Side-chain substitutions in a minibinder against SecB

The target was the preprotein translocase subunit SecB from Bacteroidota. Its site posed a mixed chemical problem: the strands carry aromatic rings, which favor burial, beside acidic and amide groups, which need water or polar partners. An 86-residue helical binder had to accommodate both.

Target sequence: MIAVESKLKLISSDIFQSDISYKPKSDLSQRETIIKMRDLPVDIDFDIKTNKDGSLFVFSNVQINAHNDADFGYSIFVAGITVFTFAEGTDEDEKKSLIGSAVNISITNLRNYISNATSYYPLGSFSFHSIDMKALFEAKAGEKKEQQKKNGPVDQEFFDDEYKN

Starting binder: MSKEFYKNIIVNAVYYLFRVYQKRGNMSPKELVRVLARFAERMVERSGDEDIEEFLEDLEELMENVDDDEEIAEELKEIVEEFLEK

Here is the predicted structure of the unmutated complex.
């Protein structure tokens, strides 16, 4: 079967930052450590920018066991961008449905990167579990409504000035 | 891809990384400059854009010549503002 090209065109995918480390713990075997790692929360966030030129930017990050007092296993923070465009003739309803695919592709790229990068570390390749994408989008939508209630329309200034705020 | 396309990627990457920097609270201004420089270098490679190349050179110079976090943050703001005006 020959695949049909998507109306969502993948242009590029890049990693901004990758902070991966291993913290051994003497009272855990490697197998025990991996089992505990699989049960840890996977913290995912993303931002979407739709542009006047028709391009779509998806920024995403994944954090697993990334808190300052983590004392075992892998500590993982990875952030990146995936850039898309839409094929000519894609209507607005199609674009909205394809944004979900864009975010999923972005998260999958981070999962694959983490799996590849950790293959060189003592516990071996680590891949975080599959994600309930519907729940993720619902959680993100709730965050935006709360942010809009608190802040209203937001100026895009790069740096806060404590004196001038 | 147009030159505006790659510039727009850089602009939005700056906004995003700034939010990441604020959320984490433990990324130094020098680390932020380093991340931006690596990303800008990739965009220069893909685009050949002279404005992005100048932005990259300014970031590299900042990393080499300044060690004080407050001074780095101030100069980074100026470099970004200059880039956005192009």
């Amino acid at each position: 079967m020959i695949a049909v090209e998507s109306k969502l065109k993948l242009i590029s995918s890049d990693i901004f930052q990758s902070d991966i480390s291993y913290k051994p713990k003497s009272d855990l075997s490697q197998r025990e450590t991996i089992i505990k790692m699989r049960d840890l929360p996977v913290d995912i966030d993303f931002d979407i920018k739709t542009n006047k030129d028709g391009s779509l930017f998806v920024f995403s990050n994944v954090q697993i066991n990334a808190h300052n007092d983590a004392d075992f296993g892998y500590s993982i923070f990875v952030a990146g961008i995936t850039v898309f465009t839409f094929a000519e003739g894609t209507d607005e309803d199609e674009k909205k449905s394809l944004i979900g695919s864009a975010v999923n592709i972005s998260i999958t790229n981070l999962r694959n990167y983490i799996s590849n990068a950790t293959s060189y570390y003592p516990l071996g390749s680590f891949s975080f579990h599959s994600i309930d994408m519907k729940a993720l989008f619902e959680a993100k939508a709730g965050e935006k409504k709360e942010q809009q209630k608190k802040n209203g329309p937001v100026d895009q200034e790069f740096f806060d000035d404590e004196y001038k705020n | 891809m147009s030159k505006e396309f790659y510039k727009n990627i850089i602009v939005n990457a700056v906004y995003y990384l700034f939010r990441v920097y604020q959320k984490r609270g433990n990324m130094s201004p020098k680390e932020l400059v380093r991340v931006l420089a690596r990303f800008a270098e990739r965009m220069v490679e893909r685009s050949g854009d002279e404005d992005i190349e100048e932005f990259l050179e300014d970031l590299e110079e900042l990393m080499e010549n300044v060690d004080d976090d407050e001074e780095i943050a101030e100069e980074l703001k100026e470099i970004v503002e200059e880039f956005l005006e192009k």

All structures and effects on binding were computed, not measured, with each verdict reflecting how a predictive model rated the interface. Every design was built from, and compared with, the best design so far. Substitutions always refer to the binder.

Design 1. A13→S in helix 1 and F39→Y in helix 2 raised predicted affinity sharply. Binder S13 still lay against target F16, and Y39 kept the old ring's contacts with target D14, F16 and I81. Binder V35 also reached target Q17. Added hydroxyls may suit this partly polar surface, but no new hydrogen bond explained the gain. Both substitutions were kept.

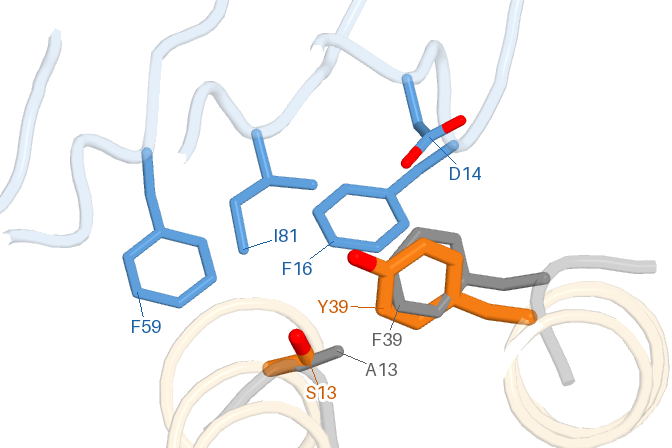
A13→S and F39→Y near target D14, F16 and I81, with old side chains gray, new ones orange and target residues blue. The close-ups each come from a single predicted structure, whose polar contacts are dashed; the description keeps to bonds found in a majority of the models.

Design 2. With Y16→F and L17→Y in helix 1, the predicted effect was strongly negative, and the binder could not be placed reliably. Binder Y16 had packed on target F16 and F59 and hydrogen-bonded to N61 and the S60 backbone, while L17 had touched target F16. Removing one hydroxyl and adding bulk next door could each have contributed.

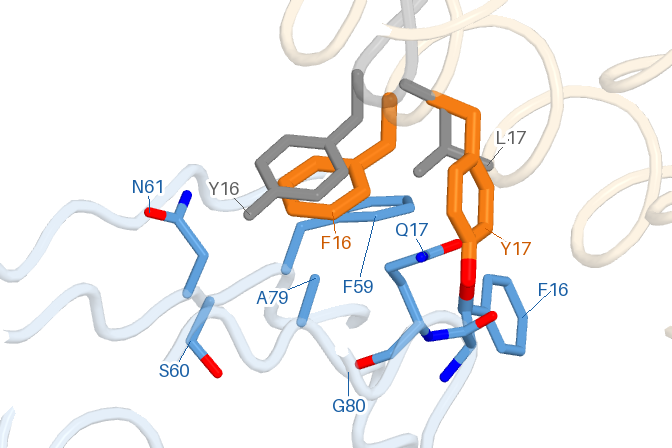
Y16→F and L17→Y near target F16, F59, S60 and N61.

Design 3. Pairing V14→I with L17→Y made predicted affinity fall steeply, again leaving no dependable model of the complex. Binder V14 had rested on target F159, and L17 on target F16. Both substitutions enlarged helix 1 side chains, and the recurrence of L17→Y made it a suspect without isolating it.

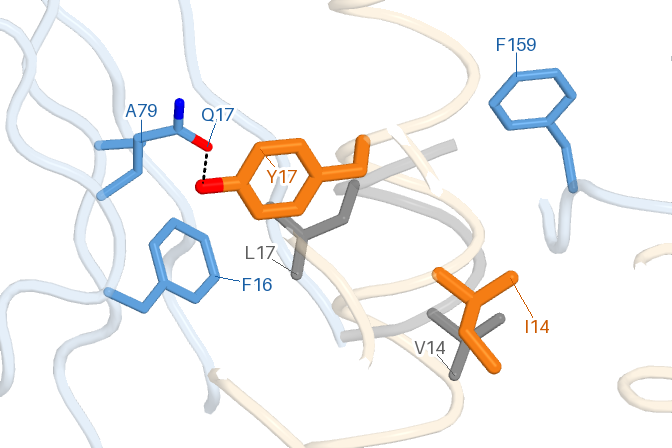
V14→I and L17→Y near target F16, Q17 and F159.

Design 4. L17→K, R42→K and E81→W together had a large negative predicted effect. The binding arrangement became uncertain. Lysine at 17 brought charge to a position that had packed on target F16, and lysine at 42 may have been a poorer partner than arginine for target D14. Binder E81, in helix 4, had made no steady contact.

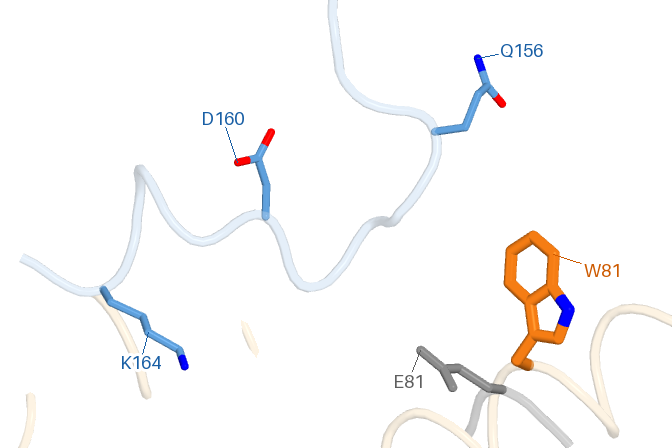
E81→W near target Q156, D160 and K164.

Design 5. Predicted affinity fell with M27→F in a loop and Y39→L. Binder M27 had grazed target Q17, whereas F27 found no lasting partner. L39 retained target F16 but lost D14 and I81, suggesting that leucine could not span the patch as a ring did. The binder also shifted, and its R24 lost a salt bridge to target D19.

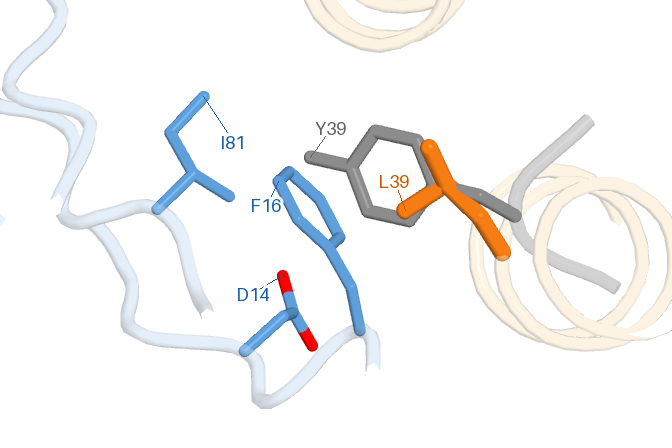
Y39→L near target D14, F16 and I81.

Design 6. Y16→W, A73→G and E81→P lowered predicted affinity greatly. Binder W16 packed on target F16, D47, F59 and S60 but lacked tyrosine's hydrogen bonds. P81 touched target F159, and G73 made no steady contact. Glycine and proline tend to destabilize helices, so damage to helix 4 may have compounded the loss of polar contacts.

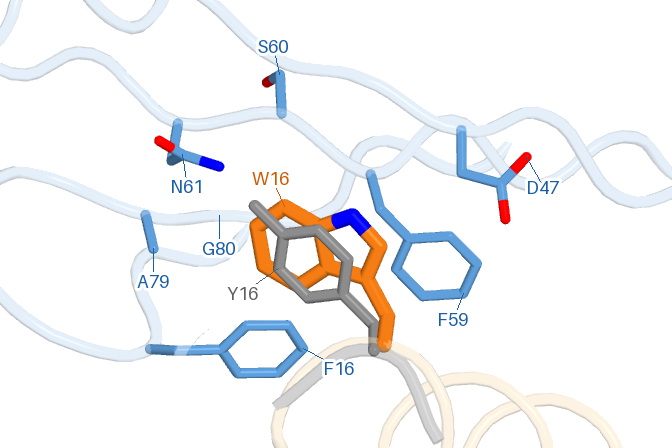
Y16→W near target F16, D47, F59, S60 and N61.

Design 7. The predicted effect of F18→K and K23→L in helix 1 was heavily negative, with no trustworthy placement of the binder. Binder F18 had packed on target F159, and K23 had lain just within reach of target D45. The pair plausibly mismatched both sites, offering charge to a ring and hydrocarbon to an acid.

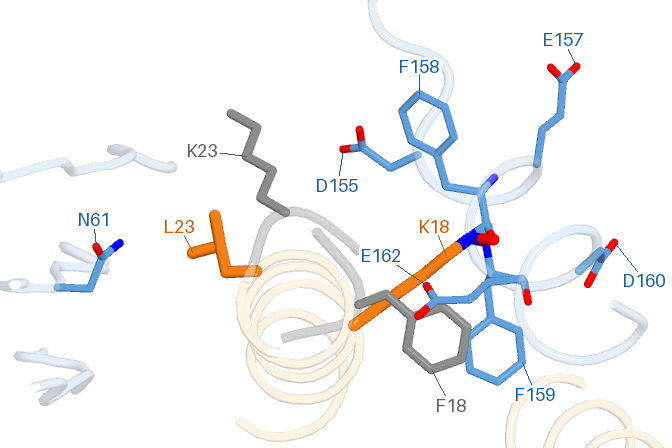
F18→K and K23→L near target N61, F158 and F159.

Design 8. Predicted affinity rose with Y15→V in helix 1 and V35→I in helix 2. Binder Y15 had packed on target D155 and F159, while the smaller V15 only brushed F158. I35 retained target F16 and Q17, perhaps filling that space better, and binder I9 gained target V83. The contacts did not show which substitution helped, and both were carried forward.

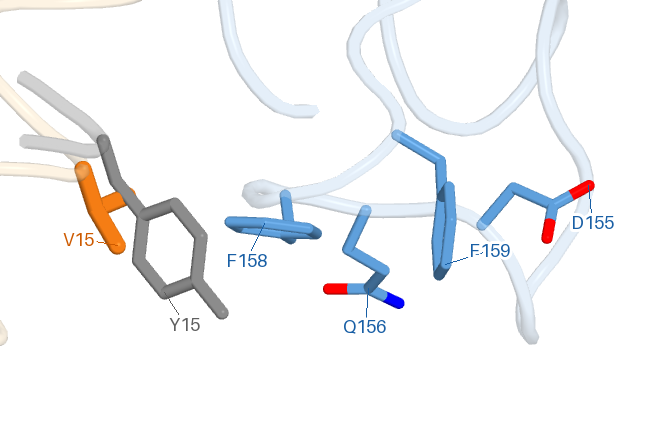
Y15→V near target D155, F158 and F159.

Design 9. E31→H and I35→F, both in helix 2, caused a steep fall in predicted affinity and left the binder's position unresolved. Binder E31 had hydrogen-bonded to target Q17, and I35 had packed on target F16 and Q17. A rigid ring may have fitted poorly where valine and isoleucine had served, or histidine may have broken the hydrogen bond.

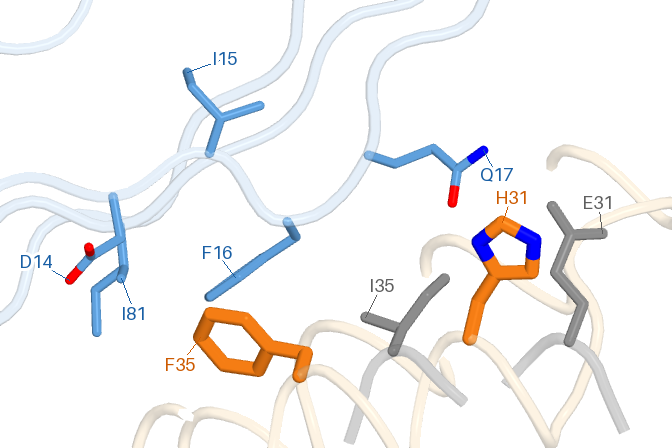
E31→H and I35→F near target F16 and Q17.

Design 10. For K23→Q and I35→R, the predicted effect was strongly negative. No convincing complex emerged. Neutral glutamine could not reproduce the salt bridge from binder K23 to target D45, and arginine put a long, charged chain where compact hydrocarbon had covered target F16.

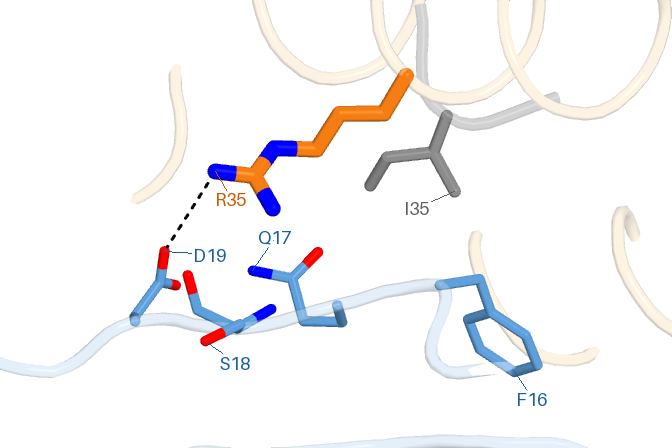
I35→R near target F16, Q17 and D19.

Design 11. N8→D in helix 1 and D49→F in a loop sent predicted affinity far down. Binder D8 kept asparagine's contact with target F57 and added a hydrogen bond to target N51. Position 49 stayed off the interface, while binder Y39 lost target I81. These modest changes explained little, though a new charge at the interface or an exposed ring could have been costly.

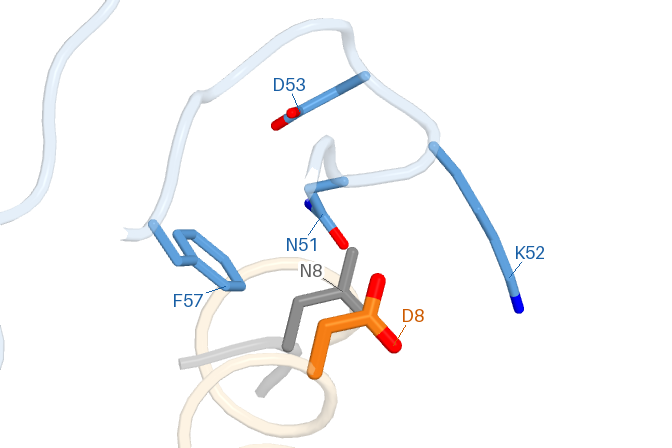
N8→D near target N51, D53 and F57.

Design 12. Combining M1→Q at the N terminus with R24→F in helix 1 had a large negative predicted effect, and the binder had no reliable orientation. Binder M1 had only skimmed target I11 and T85. R24 had both paired with target D19 and packed on target F77, so losing its charge seemed the likelier cause.

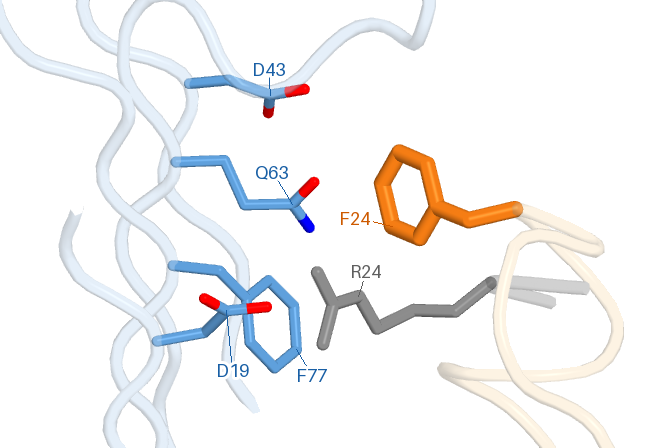
R24→F near target D19, Q63 and F77.

Design 13. I9→L in helix 1, with L84→I and E85→R in helix 4, had a positive predicted effect. Binder L9 kept target F57 but gave up V83. I84 newly packed on target Y163, while position 85 stayed out of contact. Elsewhere, binder F5 reached target F57 and R38 hydrogen-bonded to target Q17. Reshaped hydrophobic packing may have helped, and all three substitutions were retained.

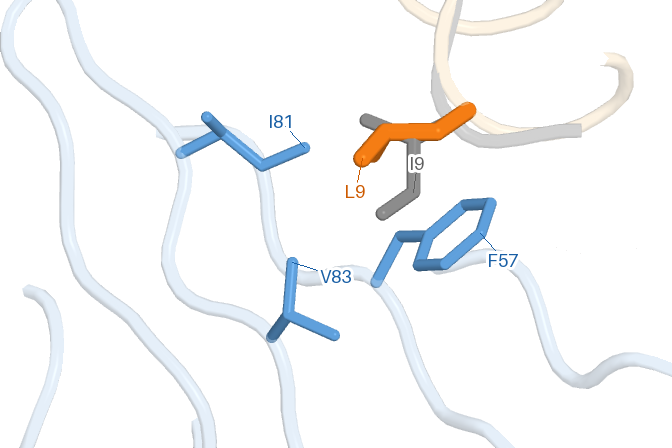
I9→L near target F57, I81 and V83.

Design 14. Predicted affinity dropped sharply after V11→F and R24→S in helix 1. Binder V11 had packed on target Y163, whereas F11 met F159 and K164 instead. S24 lost arginine's contacts with target D19 and F77 and scarcely reached Q63. As in design 12, a long cation at 24 appeared valuable, although a second substitution again clouded the inference.

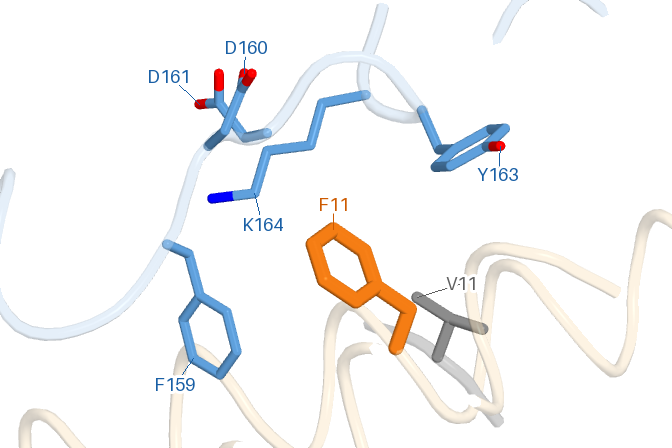
V11→F near target F159, Y163 and K164.

Design 15. With M27→D in the loop and L36→I in helix 2, predicted affinity rose. Binder M27 had lacked a steady partner, but D27 hydrogen-bonded to target Q17, while binder R38 lost its bond to that residue. Position 36 remained off the interface. The new bond may have outweighed repulsion from nearby target D19. Both substitutions were kept.

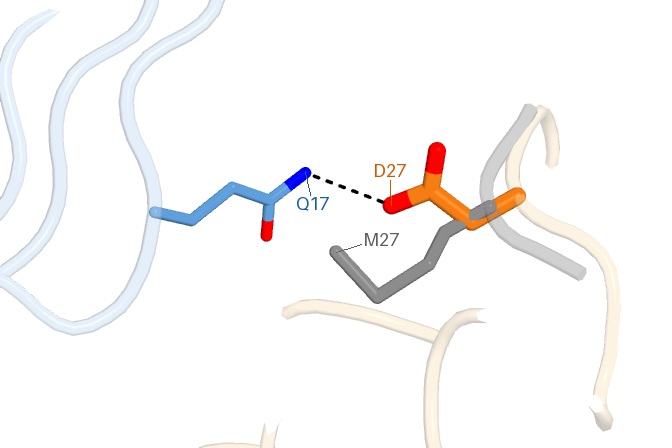
M27→D near target Q17.

Design 16. Y16→F and L32→A had a negative predicted effect. The binder shifted, and its new phenylalanine packed broadly, including on target D47, F59 and N61, but lacked tyrosine's hydrogen bonds. In helix 2, A32 lost leucine's contact with target V154. As with tryptophan in design 6, wider packing apparently did not compensate for the accompanying losses.

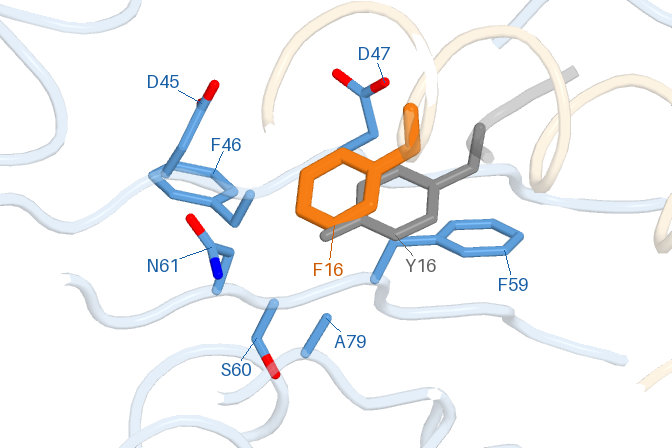
Y16→F near target D47, F59, S60 and N61.

Design 17. L17→Y and F18→L lowered predicted affinity by a wide margin. Binder Y17 kept target F16 and added a hydrogen bond to Q17, so tyrosine could be accommodated here. L18, however, touched only target F158, where F18 had covered V154, Q156 and F159. That loss was a plausible cause, though every design containing L17→Y had fared badly.

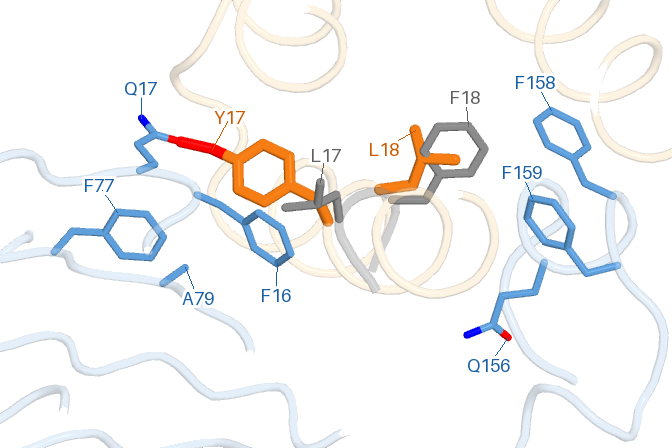
L17→Y and F18→L near target F16, Q17, F158 and F159.

Design 18. V11→G, R46→M and L76→S brought a large fall in predicted affinity. Binder G11 lost target Y163, and M46 in helix 2 lost arginine's salt bridge to target D14. The binder shifted, also separating its Y39 from target I81. Position 76 made no steady target contact, but serine there may have loosened the binder's own packing.

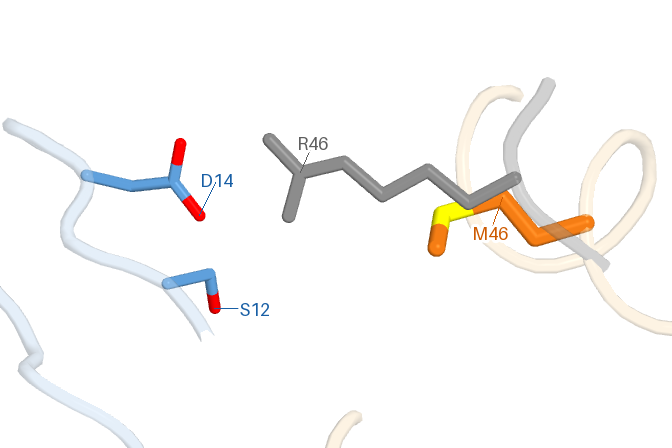
R46→M near target S12 and D14.

Design 15 was the best overall, with a confidently modelled interface and predicted affinity far above the start. It carried I9→L, A13→S, Y15→V, M27→D, V35→I, L36→I, F39→Y, L84→I and E85→R.

Final binder: MSKEFYKNLIVNSVVYLFRVYQKRGNDSPKELVRIIARYAERMVERSGDEDIEEFLEDLEELMENVDDDEEIAEELKEIVEEFIRK

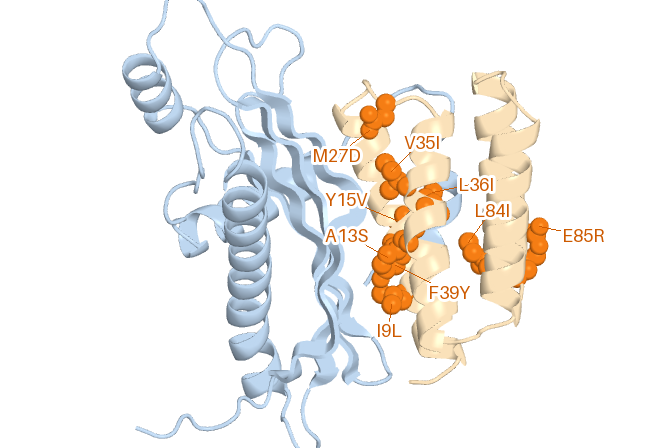
The final complex, with the target pale blue, the binder pale orange and substituted side chains as orange spheres.

Because substitutions came in groups, the preferences at single positions remain inferences. The predictions favor covering target F16 with aliphatic side chains at binder 17 and 35 and tyrosine at 39, with a small residue at 13. At binder 16 they favor tyrosine, which combines packing with hydrogen bonds to target S60 and N61. Binder F5 and L9 cover target F57, while V11, V15, F18, L32 and I84 supply hydrophobic packing along the target's V154 to Y163 stretch.

Around this packing, the predictions favor cations facing the target's acids: binder R42 and R46 at D14, R19 at D47, K23 at D45 and R24 at D19, with a hydrogen-bond acceptor at binder 27 for target Q17. They weigh against removing those cations, putting charge at binder 17, 18 or 35, putting phenylalanine at 11 or 35, and introducing glycine or proline into the helices.